Engineer: The target is a hemerythrin-like domain-containing protein from Bacteroidota, possibly a single domain of it.

Target sequence: MALKRDEALQPLSRQHHQGLLVSLFLSNGLKKGVASKPMRDFILQFWQDDLLKHFEAEEQVLVPFAKPYAILEPLITRMLLEHQQIVLLINRINNEARAEQLETIKEFADKLEQHIRFEERELFEQMQISLSAEDMSVLNFAFSAQTEKDFCVRYPDKFWE

Starting minibinder sequence: QDEEEKRKILKKLKKLIKSQKEQLKKKGFPDFFSSKEFQEFMKDAESSGSSSSSSIKKLLKKAKKFIQKALDALRLIRKQQVLNSQ

Structure prediction before any mutation:
């Protein structure tokens, strides 16, 4: 009896699956002793190609529909805070000296996974309960039905293998 | 029926576009949505209650296009702001 994700949110959930793979692959790289540079380059490319537009879609499309529902307010607040925290980690990874990058990479991988699980398990579940069918239809129309190519499949340096 | 559902969707998409316009204004792009094409779209969307089915489909397609353009712009602005911090 697994709940199926509403069609309107499926594009975002597919992007979440890629994010969970990013987190897993970073964790595997850390366990294998991979140098920080290939993992840093991977994170920065993921941000630029996929994660940034994922955050913008959530912030600029989902949030306006969540505002009328008081039950969603604390979940949206948490989402926005965690987006800022993840962006700060990306900024640190981009700017830090190499010696500190492995710790920041670990923090990013852990935070990304926790954040995605929060969005799937709490935010998206409550949105499906709270938003009207009409709101969900508008979201479905606003998000392109076709997802982009899978980031982890496209990325050439498979350091985690 | 199906037409009425599409009109309701178009009305809410118009609200979303207005929200995106305000965000772009706050980010220093008050004239992002100032093209002749956009102005015509907003006028047509405001009168959509009397529009034919094929007109509503065209308006929905245009709304999706404007939403995507705004999202692309907001992504680019944020990308520059995040990675250019001091």
């Amino acid at each position: 009896m697994a709940l199926k994700r509403d069609e309107a949110l499926q594009p975002l959930s597919r992007q979440h699956h890629q994010g969970l793979l990013v987190s897993l692959f970073l964790s595997n790289g850390l366990k294998k002793g991979v140098a920080s540079k290939p993992m840093r380059d991977f994170i920065l490319q993921f941000w630029q190609d996929d994660l940034l537009k994922h955050f913008e879609a959530e912030e600029q499309v989902l949030v306006p529909f969540a505002k009328p529902y008081a039950i969603l307010e604390p979940l949206i607040t948490r989402m926005l805070l965690e987006h800022q925290q993840i962006v700060l980690l990306i900024n640190r990874i981009n700017n830090e000296a190499r010696a500190e990058q492995l710790e920041t990479i670990k923090e990013f991988a852990d935070k990304l996974e926790q954040h995605i699980r929060f969005e799937e398990r709490e935010l998206f579940e409550q949105m499906q309960i709270s938003l009207s069918a009409e709101d969900m239809s508008v979201l479905n129309f606003a998000f392109s039905a076709q997802t982009e190519k899978d980031f982890c499949v496209r990325y050439p340096d498979k350091f985690w293998e | 029926q199906d037409e009425e559902e599409k009109r309701k969707i178009l009305k809410k998409l118009k609200k979303l576009i207005k929200s995106q316009k305000e965000q772009l204004k706050k980010k220093g792009f008050p004239d992002f949505f100032s093209s002749k094409e956009f102005q015509e779209f907003m006028k047509d969307a405001e009168s959509s209650g009397s529009s034919s089915s094929s007109s509503i489909k065209k308006l929905l397609k245009k709304a999706k296009k404007f939403i995507q353009k705004a999202l692309d712009a907001l992504r680019l602005i944020r990308k520059q702001q995040v990675l250019n911090s001091q």

Analyst: Every structure and binding outcome here is a prediction from modelling, not a measurement.

Engineer: Could R75A, in the binder's third helix, boost affinity for the target?

Analyst: Yes, it is predicted to boost binding. The arginine lies against target L52, K53 and E56. Alanine keeps only K53, but binder L71 now reaches target E56 and A57, and binder I9 reaches target S137. Removing a long, positive side chain beside a lysine may let the helix settle more comfortably. This variant becomes the parent.

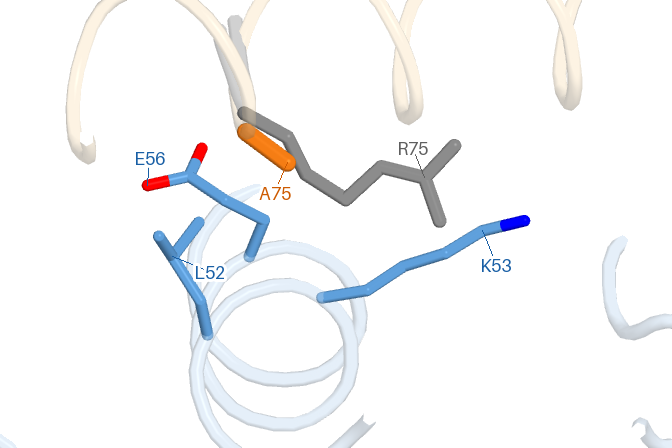
R75A near target L52, K53 and E56, with the old side chain gray, the new one orange and target residues blue. Here and below, any dashes link polar atoms that lie close in one sampled model; a bond that most other predictions lack is treated as absent in the text.

Engineer: How is binding affected by K12R+K79D+L83D?

Analyst: Negatively, in the prediction. In the first helix, R12 keeps the lysine's salt bridges to target E134 and D135. D79 still touches target L52 and hydrogen-bonds to W47 and Q48, while position 83 only grazes target N94 either way. Putting acids on a partly hydrophobic face may be costly, but no single replacement can be blamed.

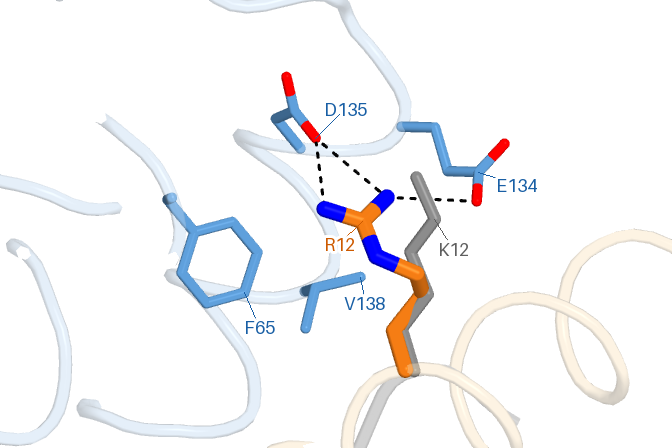
K12R beside target F65, E134, D135 and V138.

Engineer: Tag L16K+K79V+Q86N as better, worse or a tie.

Analyst: Far worse, as predicted, with no reliable placement of the binder. In the parent, L16 rests on target V61, K79 on target Q48 and L52, and Q86 brushes target N95. A charge against hydrophobic V61 is a plausible culprit, though untested alone.

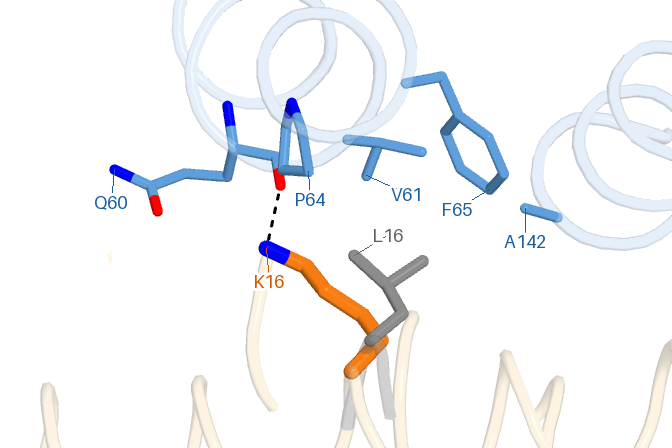
L16K near target V61, P64 and F65.

Engineer: Could L83I+Q86E strengthen binding?

Analyst: No, the model expects weaker binding. E86, in the binder's tail, lies more fully against target N95 than the glutamine does. However, I83 gives up the leucine's light touch on target N94, and neighboring binder V82 leaves target V87. The tail's gain apparently cannot offset a loosened helix end.

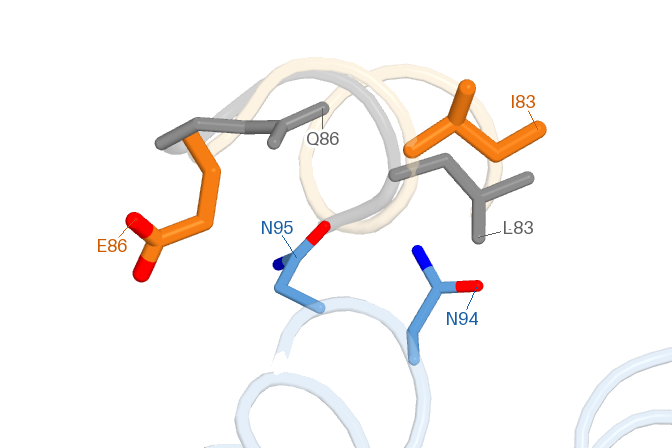
L83I+Q86E beside target N94 and N95.

Engineer: What does L71V+A75Y do to binding?

Analyst: It lowers predicted binding. Binder L71 spans target E56, A57 and V61, whereas the shorter valine reaches only A57. Y75 extends beyond the alanine's contact with target K53 to L52 and E56, and hydrogen-bonds to the Q48 backbone. Lost hydrophobic reach at 71 or restored bulk at 75 could each be responsible.

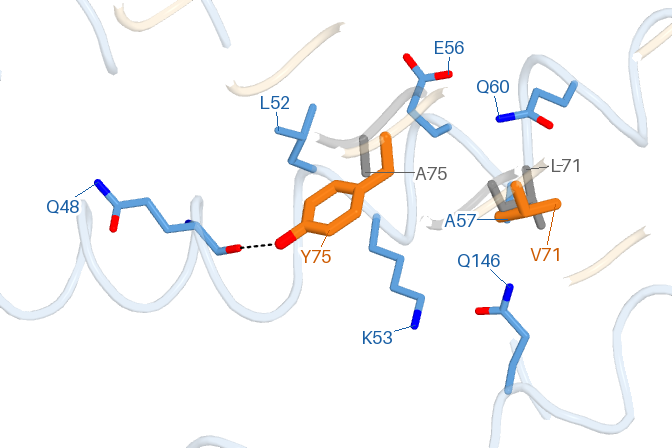
L71V+A75Y among target Q48, L52, K53, E56 and A57.

Engineer: Is D72N better, worse or a tie?

Analyst: A predicted tie. The aspartate in the third helix forms a salt bridge with target K53, and asparagine substitutes a hydrogen bond. A neutral polar partner seems sufficient there. The parent keeps D72.

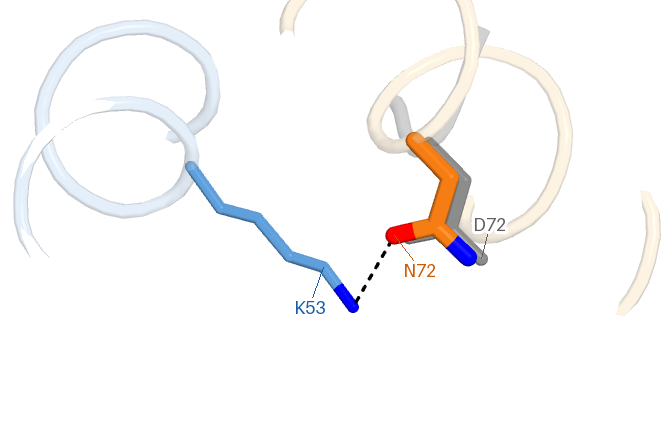
D72N beside target K53.

Engineer: Could L83I alone improve affinity?

Analyst: No, predicted affinity drops. Again position 83 loses target N94, and binder V82 loses target V87. This replacement could therefore account for the earlier L83I+Q86E result. Isoleucine branches close to the backbone, which may shift the end of the helix.

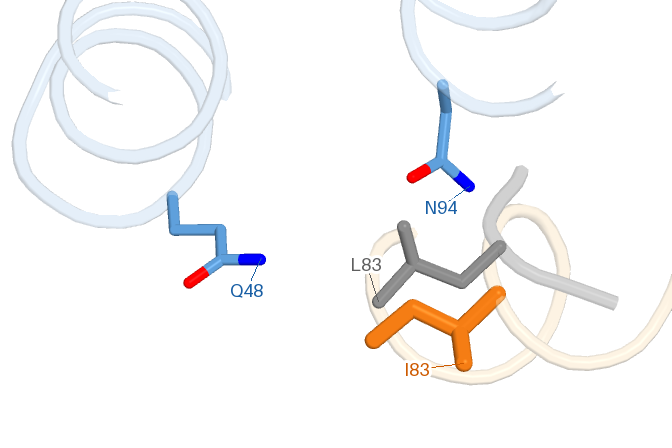
L83I near target Q48 and N94.

Engineer: How does binding respond to L13V?

Analyst: It hardly changes in the model. This first-helix position trades target V138 for F141, which binder A63 also picks up. The hydrophobic patch seems to accommodate a smaller side chain by rearranging. L13 stays.

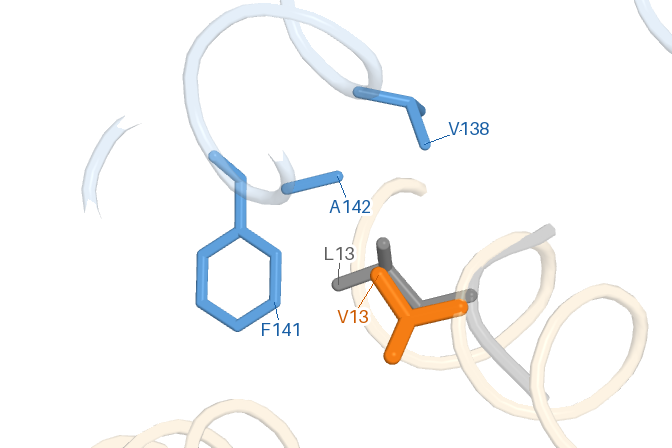
L13V near target V138, F141 and A142.

Engineer: Which tag fits L71A+V82L+S85N?

Analyst: Far worse, with no dependable predicted complex. The variant cuts back L71, which covers target E56, A57 and V61, and enlarges V82, which sits against target W47 and V87. It also alters S85, which skims target N91 and N95. Disturbing both hydrophobic anchors may be too much, but their effects cannot be separated.

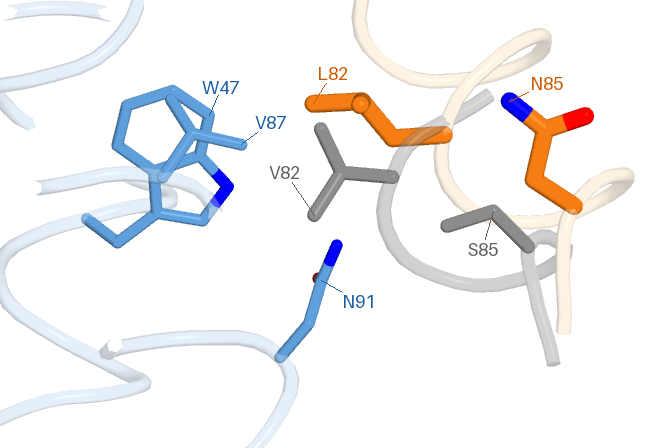
V82L+S85N near target W47, V87 and N91.

Engineer: Could L13T+L74N+R78Y tighten binding?

Analyst: No, binding is predicted to be much weaker. T13 moves from target V138 to F141, and N74 keeps the leucine's contacts with target E56 and Q60. Y78 lies against target W47, L52, F55 and V87, but forfeits the arginine's salt bridges to E56 and E59. Binder I9 also loses target V138, and binder L71 loses target V61. The broken charge pairs are a likely cause, though making 13 and 74 polar may contribute.

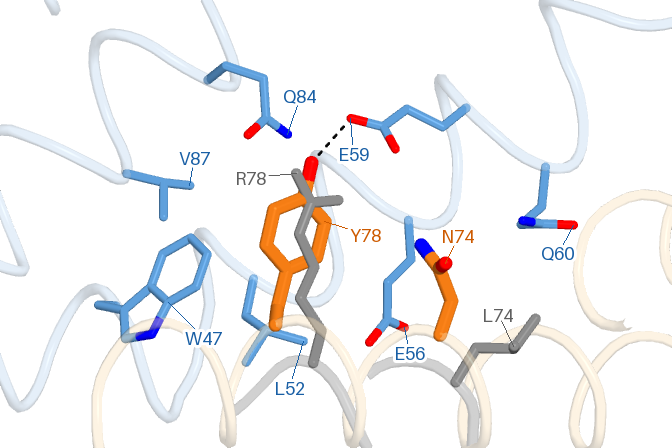
L74N+R78Y among target W47, L52, E56, E59, Q60 and V87.

Engineer: How is binding affected by L16M+L83A?

Analyst: Negatively, by prediction. M16 keeps target V61 and adds F65 and A142. A83 loses target N94, while binder V82 slips off target V87 and binder L71 off target E56. The loosened helix end echoes L83I, although methionine's own effect remains unknown.

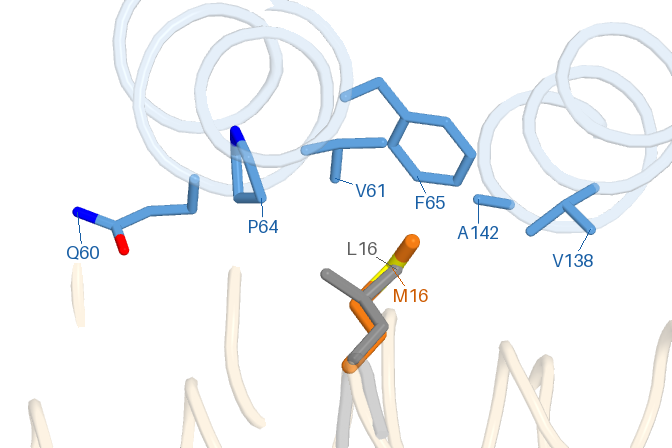
L16M among target V61, P64, F65 and A142.

Engineer: Tag I9L: better, worse or tie?

Analyst: Worse, in the model. Leucine keeps the isoleucine's contacts with target V138 and F141 but loses S137. Binder K12 also loses its salt bridge to target E134, and binder L71 and R78 leave target A57 and L52, respectively. These side chains are the same size, so shape probably affects how the first helix sits.

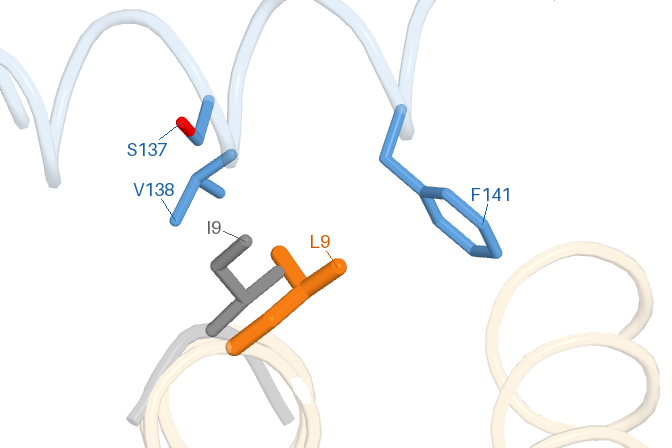
I9L against target S137, V138 and F141.

Engineer: Could I9L+S85F raise affinity?

Analyst: No, it likely reduces binding, according to the prediction. L9 again misses target S137, and binder L13, L71 and A75 lose target V138, A57 and K53, respectively. F85 hydrogen-bonds to target N95 through its backbone, which needs no aromatic ring. It does not rescue I9L.

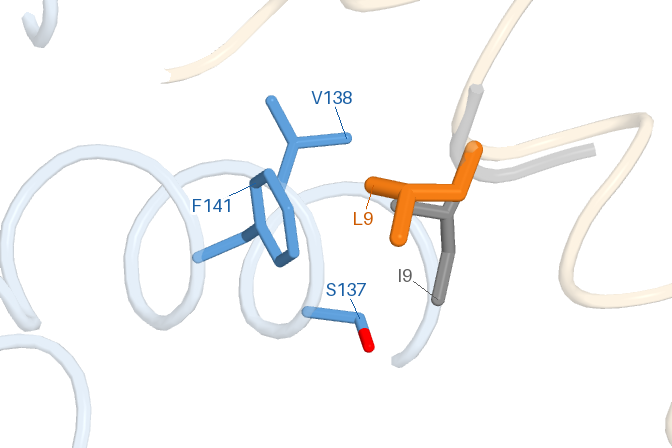
I9L, from the I9L+S85F variant, near target S137, V138 and F141.

Engineer: What happens to binding with S85E?

Analyst: Very little is predicted to change. The serine's faint contacts with target N91 and N95 disappear, but the backbone of binder V82 hydrogen-bonds to N91, and binder Q86 to N95. The tail seems able to swap polar partners, and the parent stays.

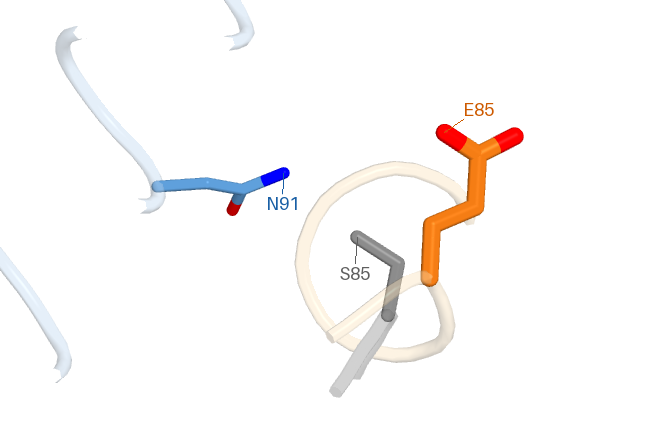
S85E near target N91.

Engineer: Better, worse or tie for I9F+L83R+Q86M?

Analyst: A computed tie. Like isoleucine, F9 covers target S137, V138 and F141. R83 loses target N94, and M86 shifts from target N95 to N91. Binder L16 gains target F65, while binder K12 loses its salt bridge to target E134. Gains and losses may cancel, so losing L83 does not always mean a worse variant. Nothing is carried forward.

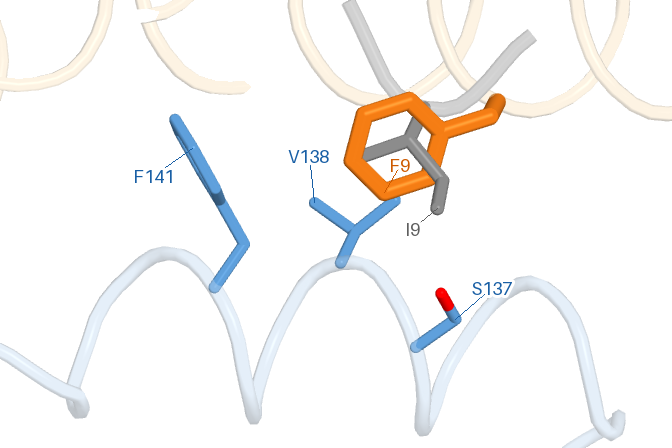
I9F against target S137, V138 and F141.

Engineer: Could K8R+L74F boost affinity?

Analyst: Yes, binding is predicted to improve. In the first helix, K8 merely rests against target E134, whereas arginine adds a salt bridge. In the third, F74 meets target E56 and Q60 as leucine does, but with a broad, flat ring. Binder L71 gains target K53 and binder A75 gains target L52, although binder V82 leaves target W47. Either replacement could drive the gain, and both enter the parent.

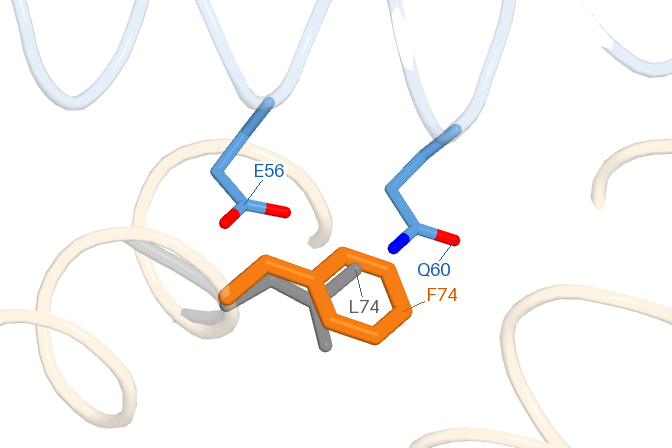
L74F against target E56 and Q60.

Engineer: How is binding affected by Q20H+S54A+K79N?

Analyst: Positively, in the prediction. Q20, in the first helix, only grazes target Q60 and V61, while histidine lies against Q60 and hydrogen-bonds to its backbone. N79 keeps target L52 but exchanges the lysine's hydrogen bond to Q48 for one to W47, and binder V82 regains W47. Position 54 has no lasting target contact either way, so contacts cannot explain any role it has. The new hydrogen bonds may help, but credit belongs to the set, which is kept.

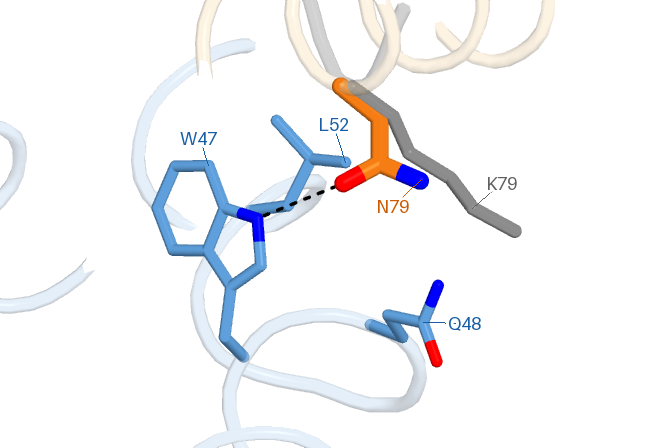
K79N beside target W47, Q48 and L52.

Engineer: Which design is best overall?

Analyst: That one, carrying K8R+Q20H+S54A+L74F+R75A+K79N. It is predicted to bind far better than the start, with a confidently modelled interface.

Final sequence: QDEEEKRRILKKLKKLIKSHKEQLKKKGFPDFFSSKEFQEFMKDAESSGSSSSASIKKLLKKAKKFIQKALDAFALIRNQQVLNSQ

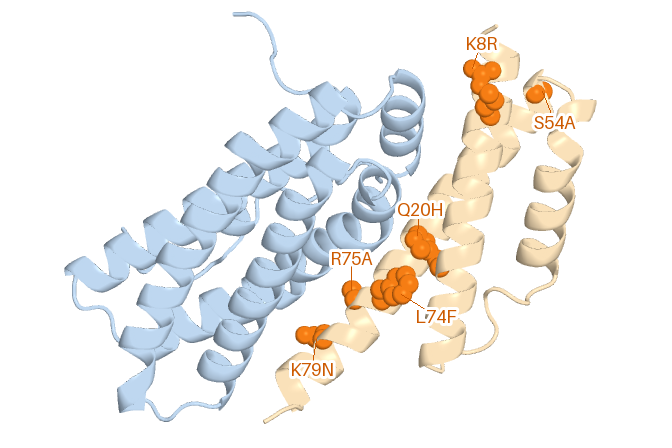
The final complex, with the target pale blue, the binder pale orange and side chains that differ from the start as orange spheres.

Engineer: What does this target want from a binder?

Analyst: The predictions favor hydrophobic packing bordered by matched charges. On the first helix, binder I9, L13 and L16 cover target V138, F141, V61 and F65, with valine tolerated at 13. Positive side chains at binder 8 and 12 pair with the acidic target patch at E134 and D135, and binder H20 reaches the target Q60 backbone.

On the third helix, the models favor leucine at 71 over target A57 and V61, a large hydrophobic residue at 74, and small alanine at 75. Binder R78 pairs with target E56 and E59, and either aspartate or asparagine at 72 suits target K53. Binder N79 and V82 meet target W47, with L83 alongside at target N94.

The clearest replacements to avoid are I9L and L83I, each predicted to weaken binding alone. Shrinking binder L71, charging L16 and removing R78 also look unfavorable, though that evidence comes only from combined replacements.